Fitting a nanobody to an Arm DNA-binding domain

A tryptophan sits on a strand of this target, near a helix that mixes greasy side chains with glutamates. The target is an Arm DNA-binding domain-containing protein from Vibrio parahaemolyticus, and the binder is a nanobody. All structures and binding changes here are a computational model's predictions, not measurements.

Target sequence: MTITERALKSKNNFPTDKPHQDLADGGGLLARFYKSGKISFCYRFRWQGKQAILTIGTYPQVSLKEAREVHREAKKMLARENEHPLLCTMEQA

Starting nanobody: QVQLVESGGGLVQPGGSLRLSCAASGSIARYLNIGWYRQAPGEQRESVASMILGKFLNYADSVKGRFTISRDNAKNTVALQMNSLKPEDTAVYYCHALVLYSGSLDDYWGQGTQVTVSS

Computed backbone of the complex, before any changes:
């Protein structure tokens, strides 16, 4: 299932007993609906066996289209780093 | 060991401007996320501005239109241009980076720089 504009605009569909609820768009992209009514796009992924989350931005200031663009670029970066792990070289100061 | 060093804080009158800079030590790196947080006394630390993947920008509602985050790739620095400063912007400002390596995902924080907006 993917996120729709209708789902984003129906933001009052939030269960009251949790701090947030997530709606998945696939590939680790999700919209996080907070109790306050805030909607944030996040990218949840695994890196070397560990869970991580990248906060992309808040709807509607960040559109669904923009969130998907950031997600695609982040996935590309992770794939490149996993295959060619010289993204960053750290040197003693 | 990555170090983040902030500079550019100080005392300024309301309506004034400051430019904060964050320098990373070591080699050129591509950051998953790099940005600025701030914390006023007695308050929780809050995100001010961020840059994802070196190009996607986000701002807190309270600073949008007044603050601009930018990066100088040649100098491996990130700046926060702060215009139209208000007393409410008074805080310690921290540079933060999330850096992805093949073997780790690490957060790095600067030591902070004080910004004071007072008449």
């Amino acid at each position: 299932m993917t996120i729709t504009e209708r789902a984003l605009k129906s933001k009052n569909n939030f269960p009251t007993d949790k701090p947030h609820q997530d709606l998945a768009d696939g590939g680790g992209l999700l919209a996080r609906f907070y109790k306050s009514g805030k909607i944030s796009f996040c990218y949840r992924f695994r890196w070397q066996g560990k869970q991580a989350i990248l906060t992309i931005g808040t709807y509607p200031q960040v559109s669904l289209k923009e969130a998907r663009e950031v997600h695609r670029e982040a996935k590309k970066m992770l794939a490149r780093e996993n295959e060619h792990p010289l993204l960053c070289t750290m040197e003693q100061a | 060991q990555v170090q983040l060093v902030e500079s550019g804080g100080g005392l300024v009158q309301p309506g004034g401007s400051l430019r904060l800079s964050c320098a990373a030590s070591g080699s050129i790196a591509r950051y998953l996320n790099i940005g600025w947080y701030r914390q006023a006394p007695g308050e929780q630390r809050e995100s001010v501005a961020s840059m994802i993947l070196g190009k996607f920008l986000n701002y807190a509602d309270s600073v949008k239109g007044r603050f601009t985050i930018s990066r100088d790739n040649a100098k491996n620095t990130v700046a926060l241009q702060m215009n139209s400063l208000k007393p409410e912007d008074t805080a310690v400002y921290y540079c933060h980076a999330l850096v992805l390596y093949s073997g780790s995902l690490d957060d790095y924080w600067g030591q902070g720089t004080q910004v004071t907006v007072s008449s």

Numbering runs sequentially along each chain, with no antibody scheme. Every substitution is in the nanobody, and each variant is compared with the parent sequence, the best design up to that point.

The first variant is Ser102→Trp, in CDR3. The serine rests against the target's Pro85, and its backbone hydrogen-bonds to Gln48 and Glu81. The change is predicted to be harmless, with no real gain, so the parent stays. Tryptophan lies against Pro85 and Cys88 but loses those hydrogen bonds, perhaps an even trade.

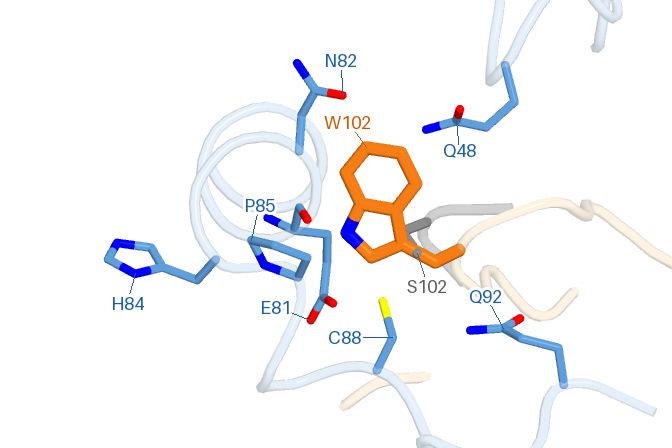
Ser102→Trp near Gln48, Glu81, Pro85 and Cys88, with the old side chain gray, the new one orange and target residues blue. Each close-up shows one of several predicted models, with close polar atoms joined by dashes; the text follows the consensus of the predictions, so the two can differ.

Next comes Tyr31→Leu + Asn58→Trp + Tyr101→Pro. Tyr31 grazes the target's Met77, Asn58 hydrogen-bonds to the backbone of Ile56, and Tyr101 touches Cys88 and Met90 while its backbone bonds to Trp47. This variant is less likely to bind, by the model, and is dropped. It has no reliable placement on the target. Proline's constraint on CDR3 or tryptophan's bulk could be responsible.

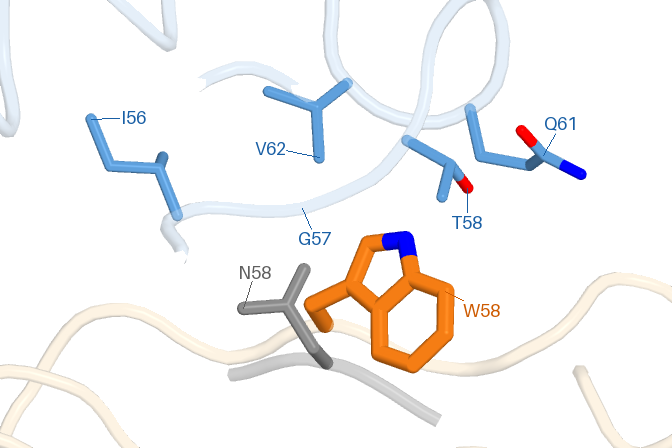
Asn58→Trp beside the target's Ile56, Gly57, Thr58 and Gln61.

Tyr101→Asp changes that same CDR3 tyrosine alone, removing the ring that meets the target's Cys88 and Met90. Predicted binding is about the same, and the parent is unchanged. Aspartate only brushes Trp47 and Cys88, and the nanobody's Ser102 loses its bond to Glu81. The ring apparently contributes little.

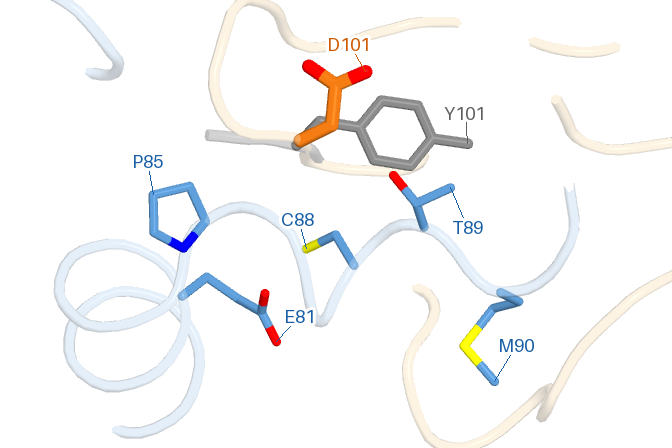
Tyr101→Asp near the target's Pro85, Cys88, Thr89 and Met90.

Leu100→Phe enlarges a CDR3 residue that lies against the target's Trp47 and Leu78. It is predicted to boost binding and becomes the parent sequence. Phenylalanine keeps both partners and also reaches Met77 and Glu81, probably because a broad ring better fills the space between strand and helix. The nanobody settles around it: Gly103 gains backbone hydrogen bonds to Trp47 and Gln48, and Ile52 reaches Val70. Meanwhile, Asn58 loses its bond to the target's Ile56, and Tyr101 lets go of the target.

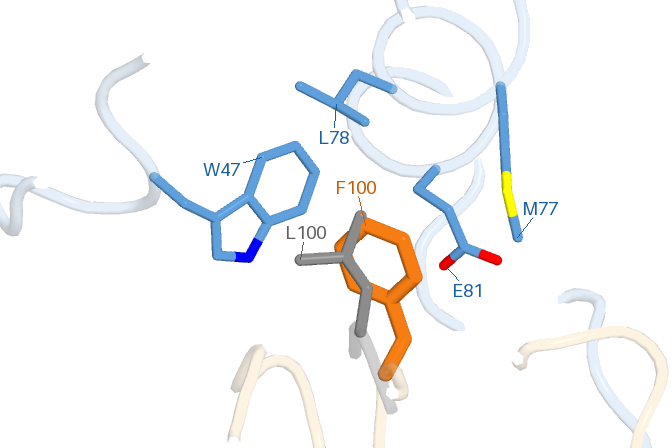
Leu100→Phe among the target's Trp47, Met77, Leu78 and Glu81.

Leu32→Phe + Ile52→His + Tyr101→Phe alters all three CDRs. Leu32 nestles among the target's Phe45, Leu54, Met77 and Leu78, Ile52 meets Leu54, Ile56 and Val70, and Tyr101 has no lasting partner. The combination is expected to hurt badly and is discarded. The model cannot settle on a bound arrangement. Crowding at 32 and a polar ring in the greasy surroundings of 52 are both plausible causes.

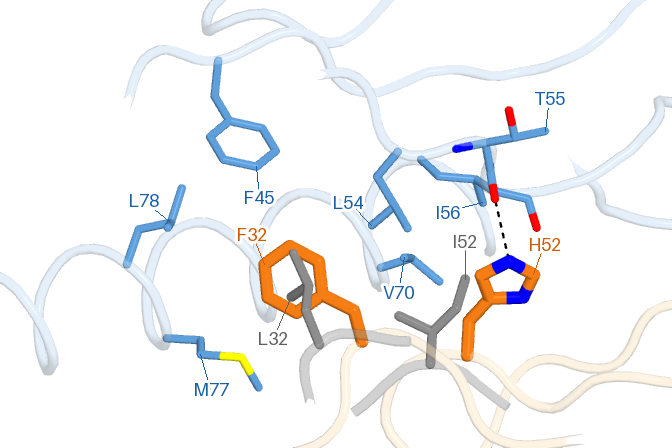
Leu32→Phe and Ile52→His with the target's Phe45, Leu54, Ile56, Val70 and Met77.

Phe56→Arg puts a positive charge in CDR2, where the ring lies along the target's Glu69, Val70 and Glu73. The result is inferior by the score, so phenylalanine stays. Arginine keeps only Val70 and forms no salt bridge with either glutamate. Elsewhere, Leu32 loses the target's Leu54, and Gly103 its bond to Trp47. This acidic stretch of helix seems to prefer a flat ring over an opposite charge.

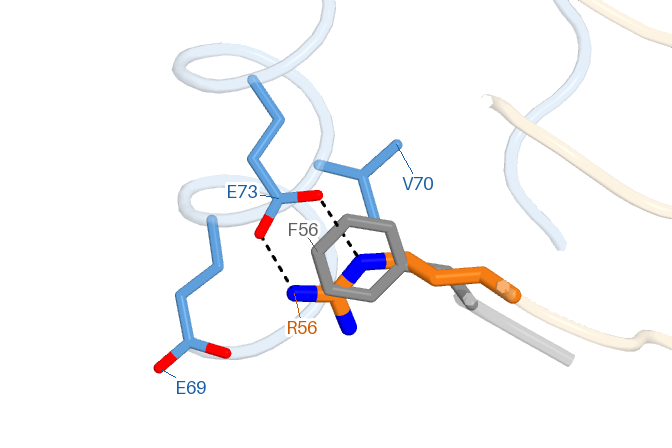
Phe56→Arg beside the target's Glu69, Val70 and Glu73.

Tyr101→Phe + Gly103→Arg + Leu105→Pro reworks CDR3. Tyr101 is free of the target, Gly103 bonds through its backbone to Trp47 and Gln48, and Leu105 leans on Phe45 and Trp47. The set is predicted to be very harmful and is not kept. Phe101 finds the target's Met90, but Arg103 merely skims Gln48 and Pro105 meets only Ala52. The nanobody's Leu32 and Leu53 also shed hydrophobic contacts. Losing the loop's hold around Trp47 is a likely cause.

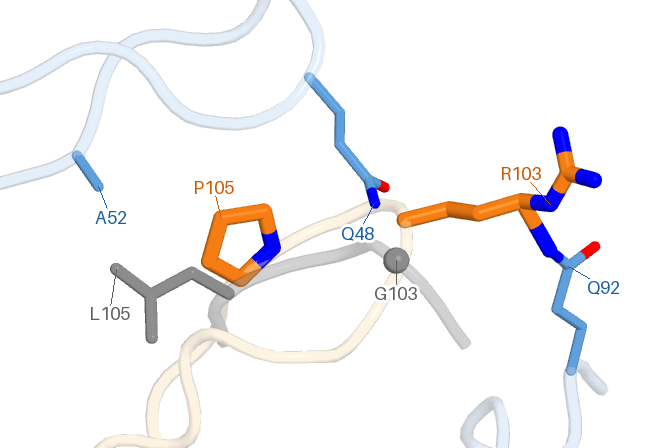
Gly103→Arg and Leu105→Pro near the target's Gln48, Ala52 and Gln92, with the old binder laid onto the new pose.

In Phe56→Tyr + Phe100→Arg + Ser104→Thr, the outgoing Phe56 covers the target's Glu69, Val70 and Glu73, Phe100 touches Trp47, Met77, Leu78 and Glu81, and Ser104 sits at the fringe of Trp47 and Gln48. The variant is far less likely to bind, by the model, and the parent stands. The nanobody shifts, and new polar links appear: Tyr56 and Lys55 to the target's Glu73, and Arg100 to the backbone of Leu78. Arg100 misses Met77, however. A charge in this largely hydrophobic spot is the main suspect, though it is not tested alone.

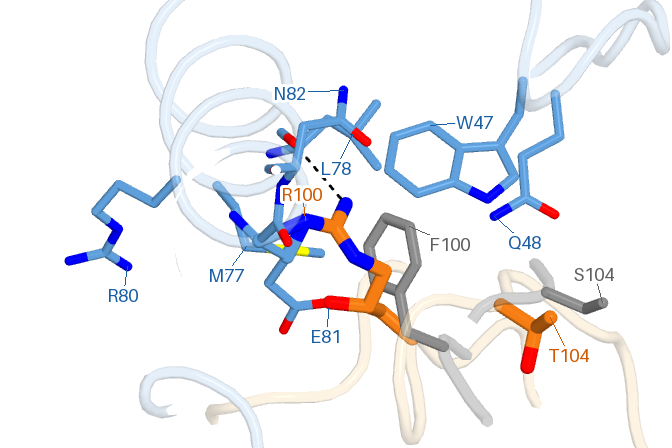
Phe100→Arg and Ser104→Thr near the target's Trp47, Gln48, Met77, Leu78 and Glu81.

Leu53→Met replaces a CDR2 side chain that sits on the target's Glu73, Ala74 and Met77. The score hardly moves, and leucine is retained. Methionine meets the same residues, although the nanobody's Leu32 slips off Leu78. A similarly sized hydrophobic side chain seems to serve equally well.

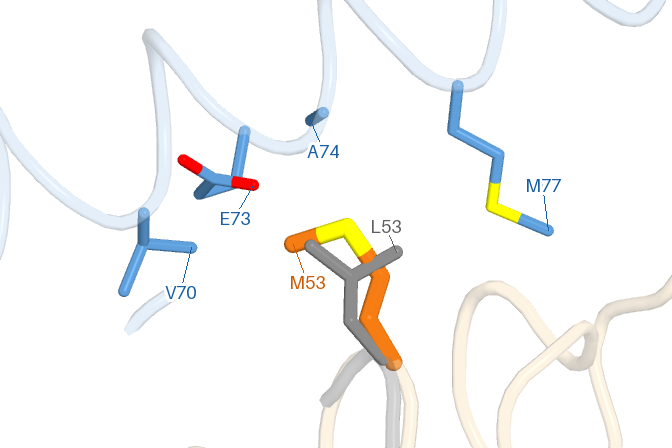
Leu53→Met against the target's Glu73, Ala74 and Met77.

Then comes Arg30→Asn + Leu32→Trp + Ser102→Met. In the current parent, Arg30 forms a salt bridge with the target's Glu81, bonds to the backbone of Pro85 and touches Cys88. Leu32 occupies the patch around Phe45 and Met77, and Ser102 bonds through its backbone to Gln92. These substitutions are predicted to diminish binding sharply and are dropped. No dependable complex emerges. Asparagine cannot supply the salt bridge, and tryptophan may be too large for the leucine's place.

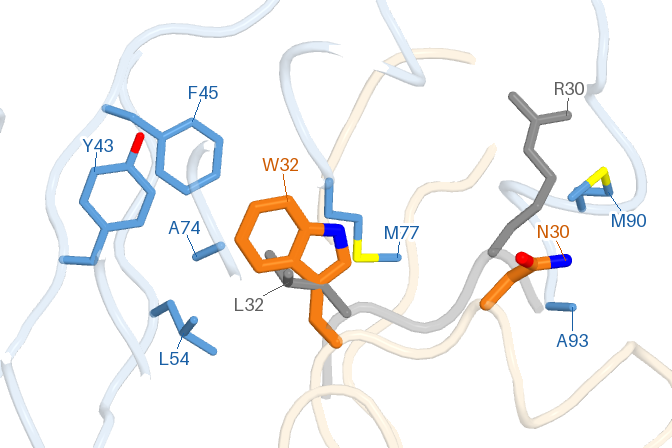
Leu32→Trp and Arg30→Asn with the target's Phe45, Leu54, Met77 and Met90.

Ile52→Thr + Leu53→Gly + Leu98→Pro replaces three hydrophobic side chains. Ile52 contacts the target's Leu54, Ile56 and Val70, Leu53 contacts Glu73, Ala74 and Met77, and Leu98 lightly meets Ile53 and Leu54. The variant is far inferior by the score and is set aside. The nanobody docks differently, with Thr52 bonding to the backbone of the target's Ile56, Gly53 making only glancing contact and Pro98 none that lasts. Stripping CDR2 of its greasy surface probably undermines the original fit.

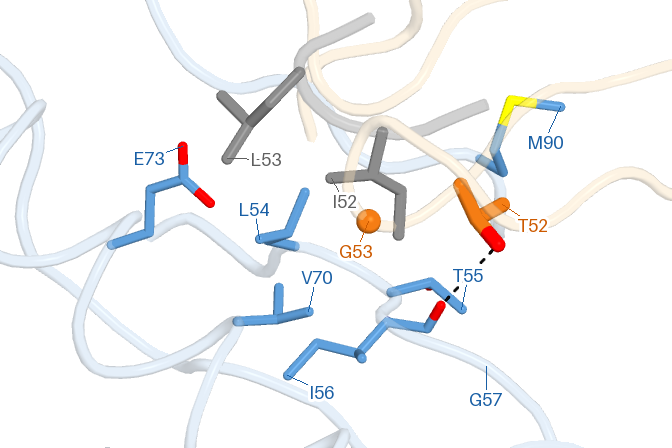
Ile52→Thr and Leu53→Gly near the target's Leu54, Ile56, Val70 and Glu73.

Ile28→Gly + Phe56→Tyr + Ser102→Arg again spans the three CDRs. Ile28 has no regular partner, Phe56 lies along the target's Glu69, Val70 and Glu73, and Ser102 contacts Gln92. Together they are predicted to be helpful, and all three enter the parent sequence. The Gly28 backbone hydrogen-bonds to Gln92, while Tyr56 keeps the ring's contacts and adds a hydrogen bond to Glu69. Arg102 just reaches Thr89. Either new bond could matter, but no substitution can be credited alone, and Tyr56 also appears in the earlier, poorly scoring variant with Arg100.

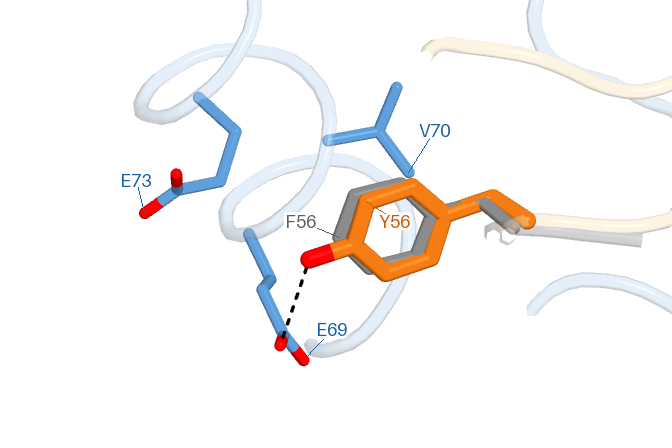
Phe56→Tyr alongside the target's Glu69, Val70 and Glu73.

Val99→Ala trims a CDR3 residue with no persistent target contact. It is expected neither to help nor to hurt, and valine stays. Alanine makes no steady contact either, consistent with a position outside the interface.

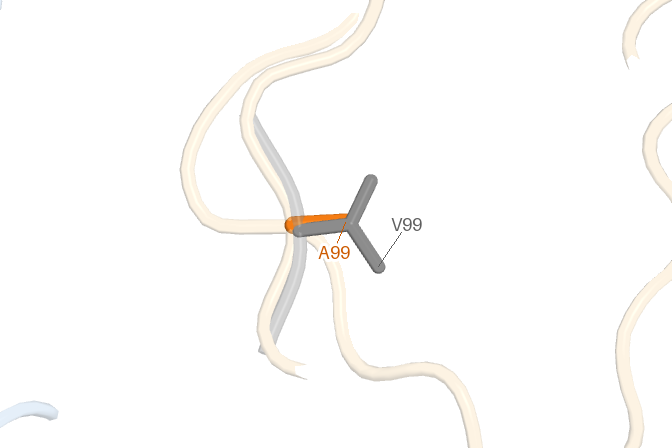
Val99→Ala, with no target residue close enough to be drawn.

Lys55→Arg exchanges positive side chains in CDR2, where the lysine now has no stable partner. The swap is predicted to be harmless but brings no benefit, and is not adopted. Arginine only grazes the target's Glu69, presumably too loosely to matter.

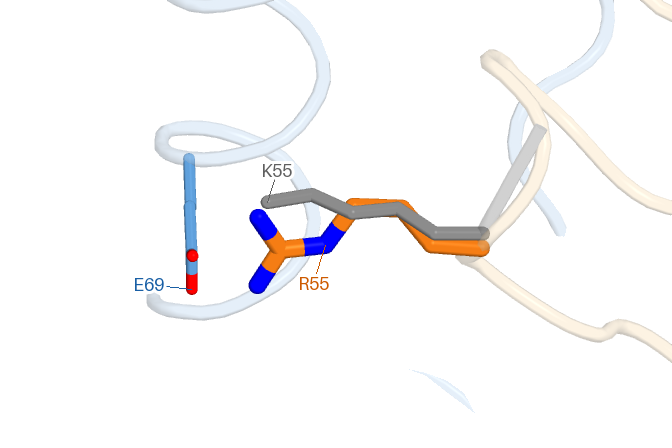
Lys55→Arg near the target's Glu69.

With Gly28→Arg + Tyr31→His + Leu53→Gln, the residues replaced are the glycine bonded to the target's Gln92, the tyrosine brushing Met77, and the leucine on Glu73, Ala74 and Met77. Binding is much less likely, by the model, so the parent holds. The nanobody cannot be placed with any certainty. A polar amide may suit the leucine's patch poorly, and arginine may disturb CDR1.

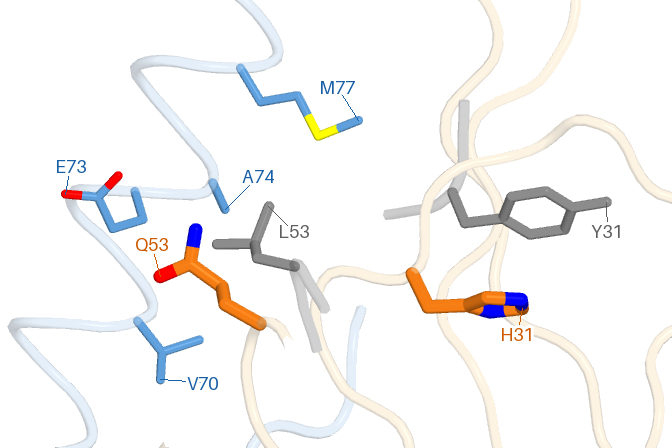
Leu53→Gln and Tyr31→His near the target's Val70, Glu73, Ala74 and Met77.

Tyr31→Ser + Leu32→Phe + Gly103→Ile changes CDR1 and CDR3. Tyr31 is at the edge of the target's Met77, Leu32 touches Phe45, Leu54 and Met77, and Gly103 bonds to Trp47 and Gln48. The trio is expected to hurt a great deal and is rejected. Ser31 remains peripheral, and Phe32 actually adds Ala74 and Leu78. Ile103 keeps the bond to Trp47 but loses Gln48, and the nanobody's Tyr59 loses its backbone bond to Gln61. These contacts do not fully explain so large a drop, though crowding at 32 or strain at 103 might.

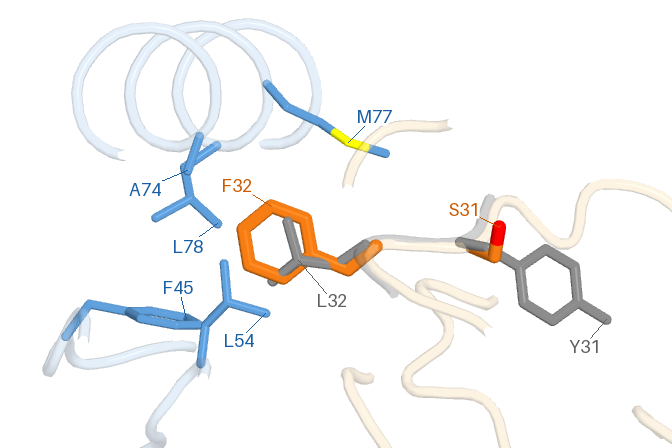
Leu32→Phe and Tyr31→Ser with the target's Phe45, Leu54, Ala74, Met77 and Leu78.

Gly28→Asp adds an acidic side chain where the glycine backbone bonds to the target's Gln92. It is predicted to diminish binding, and glycine stays. Aspartate touches Cys88 instead, and both the Gln92 bond and the link from Tyr59 to the target's Gln61 disappear. Glycine's small size or flexibility may be what lets CDR1 approach Gln92.

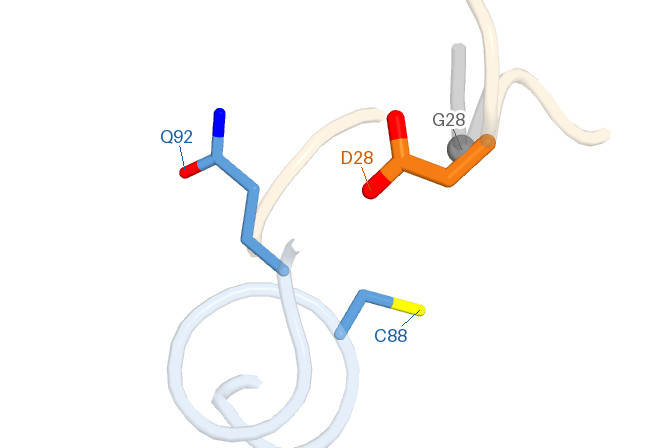
Gly28→Asp near the target's Cys88 and Gln92.

The best design overall carries Ile28→Gly + Phe56→Tyr + Leu100→Phe + Ser102→Arg. It is far superior to the start by the score, although its predicted interface is only moderately confident.

Final nanobody: QVQLVESGGGLVQPGGSLRLSCAASGSGARYLNIGWYRQAPGEQRESVASMILGKYLNYADSVKGRFTISRDNAKNTVALQMNSLKPEDTAVYYCHALVFYRGSLDDYWGQGTQVTVSS

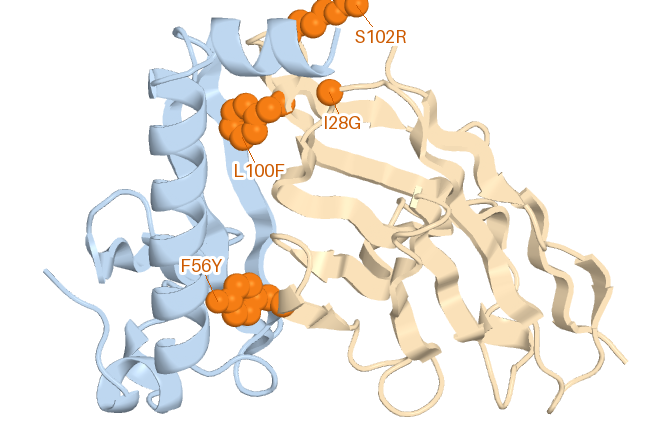
The final complex, with the target pale blue, the nanobody pale orange and side chains that differ from the start as orange spheres.

The predictions favor a binder that covers the hydrophobic surface between this target's strands and helix. The clearest preference is for phenylalanine over leucine at nanobody position 100, against the target's Trp47, Met77, Leu78 and Glu81. Medium-sized hydrophobic side chains fill out the core: Leu32 on the target's Phe45, Leu54 and Met77, Ile52 on Leu54, Ile56 and Val70, leucine or methionine at 53 on Ala74 and Met77, and Leu105 on Phe45 and Trp47. Position 56 suits an aromatic ring along the target's Glu69, Val70 and Glu73.

Around that core, the favored design keeps Gly28 bonded to the target's Gln92, Gly103 bonded to Trp47 and Gln48, and Arg30 paired with Glu81. Positions 55, 99, 101 and 102 tolerate the single substitutions tried there. The predictions argue directly against arginine at 56 and aspartate at 28. They also discourage larger residues at 32 and 103, polar or tiny ones at 52 and 53, arginine at 100 and prolines in CDR3, though those warnings are less certain because each comes from variants with several substitutions.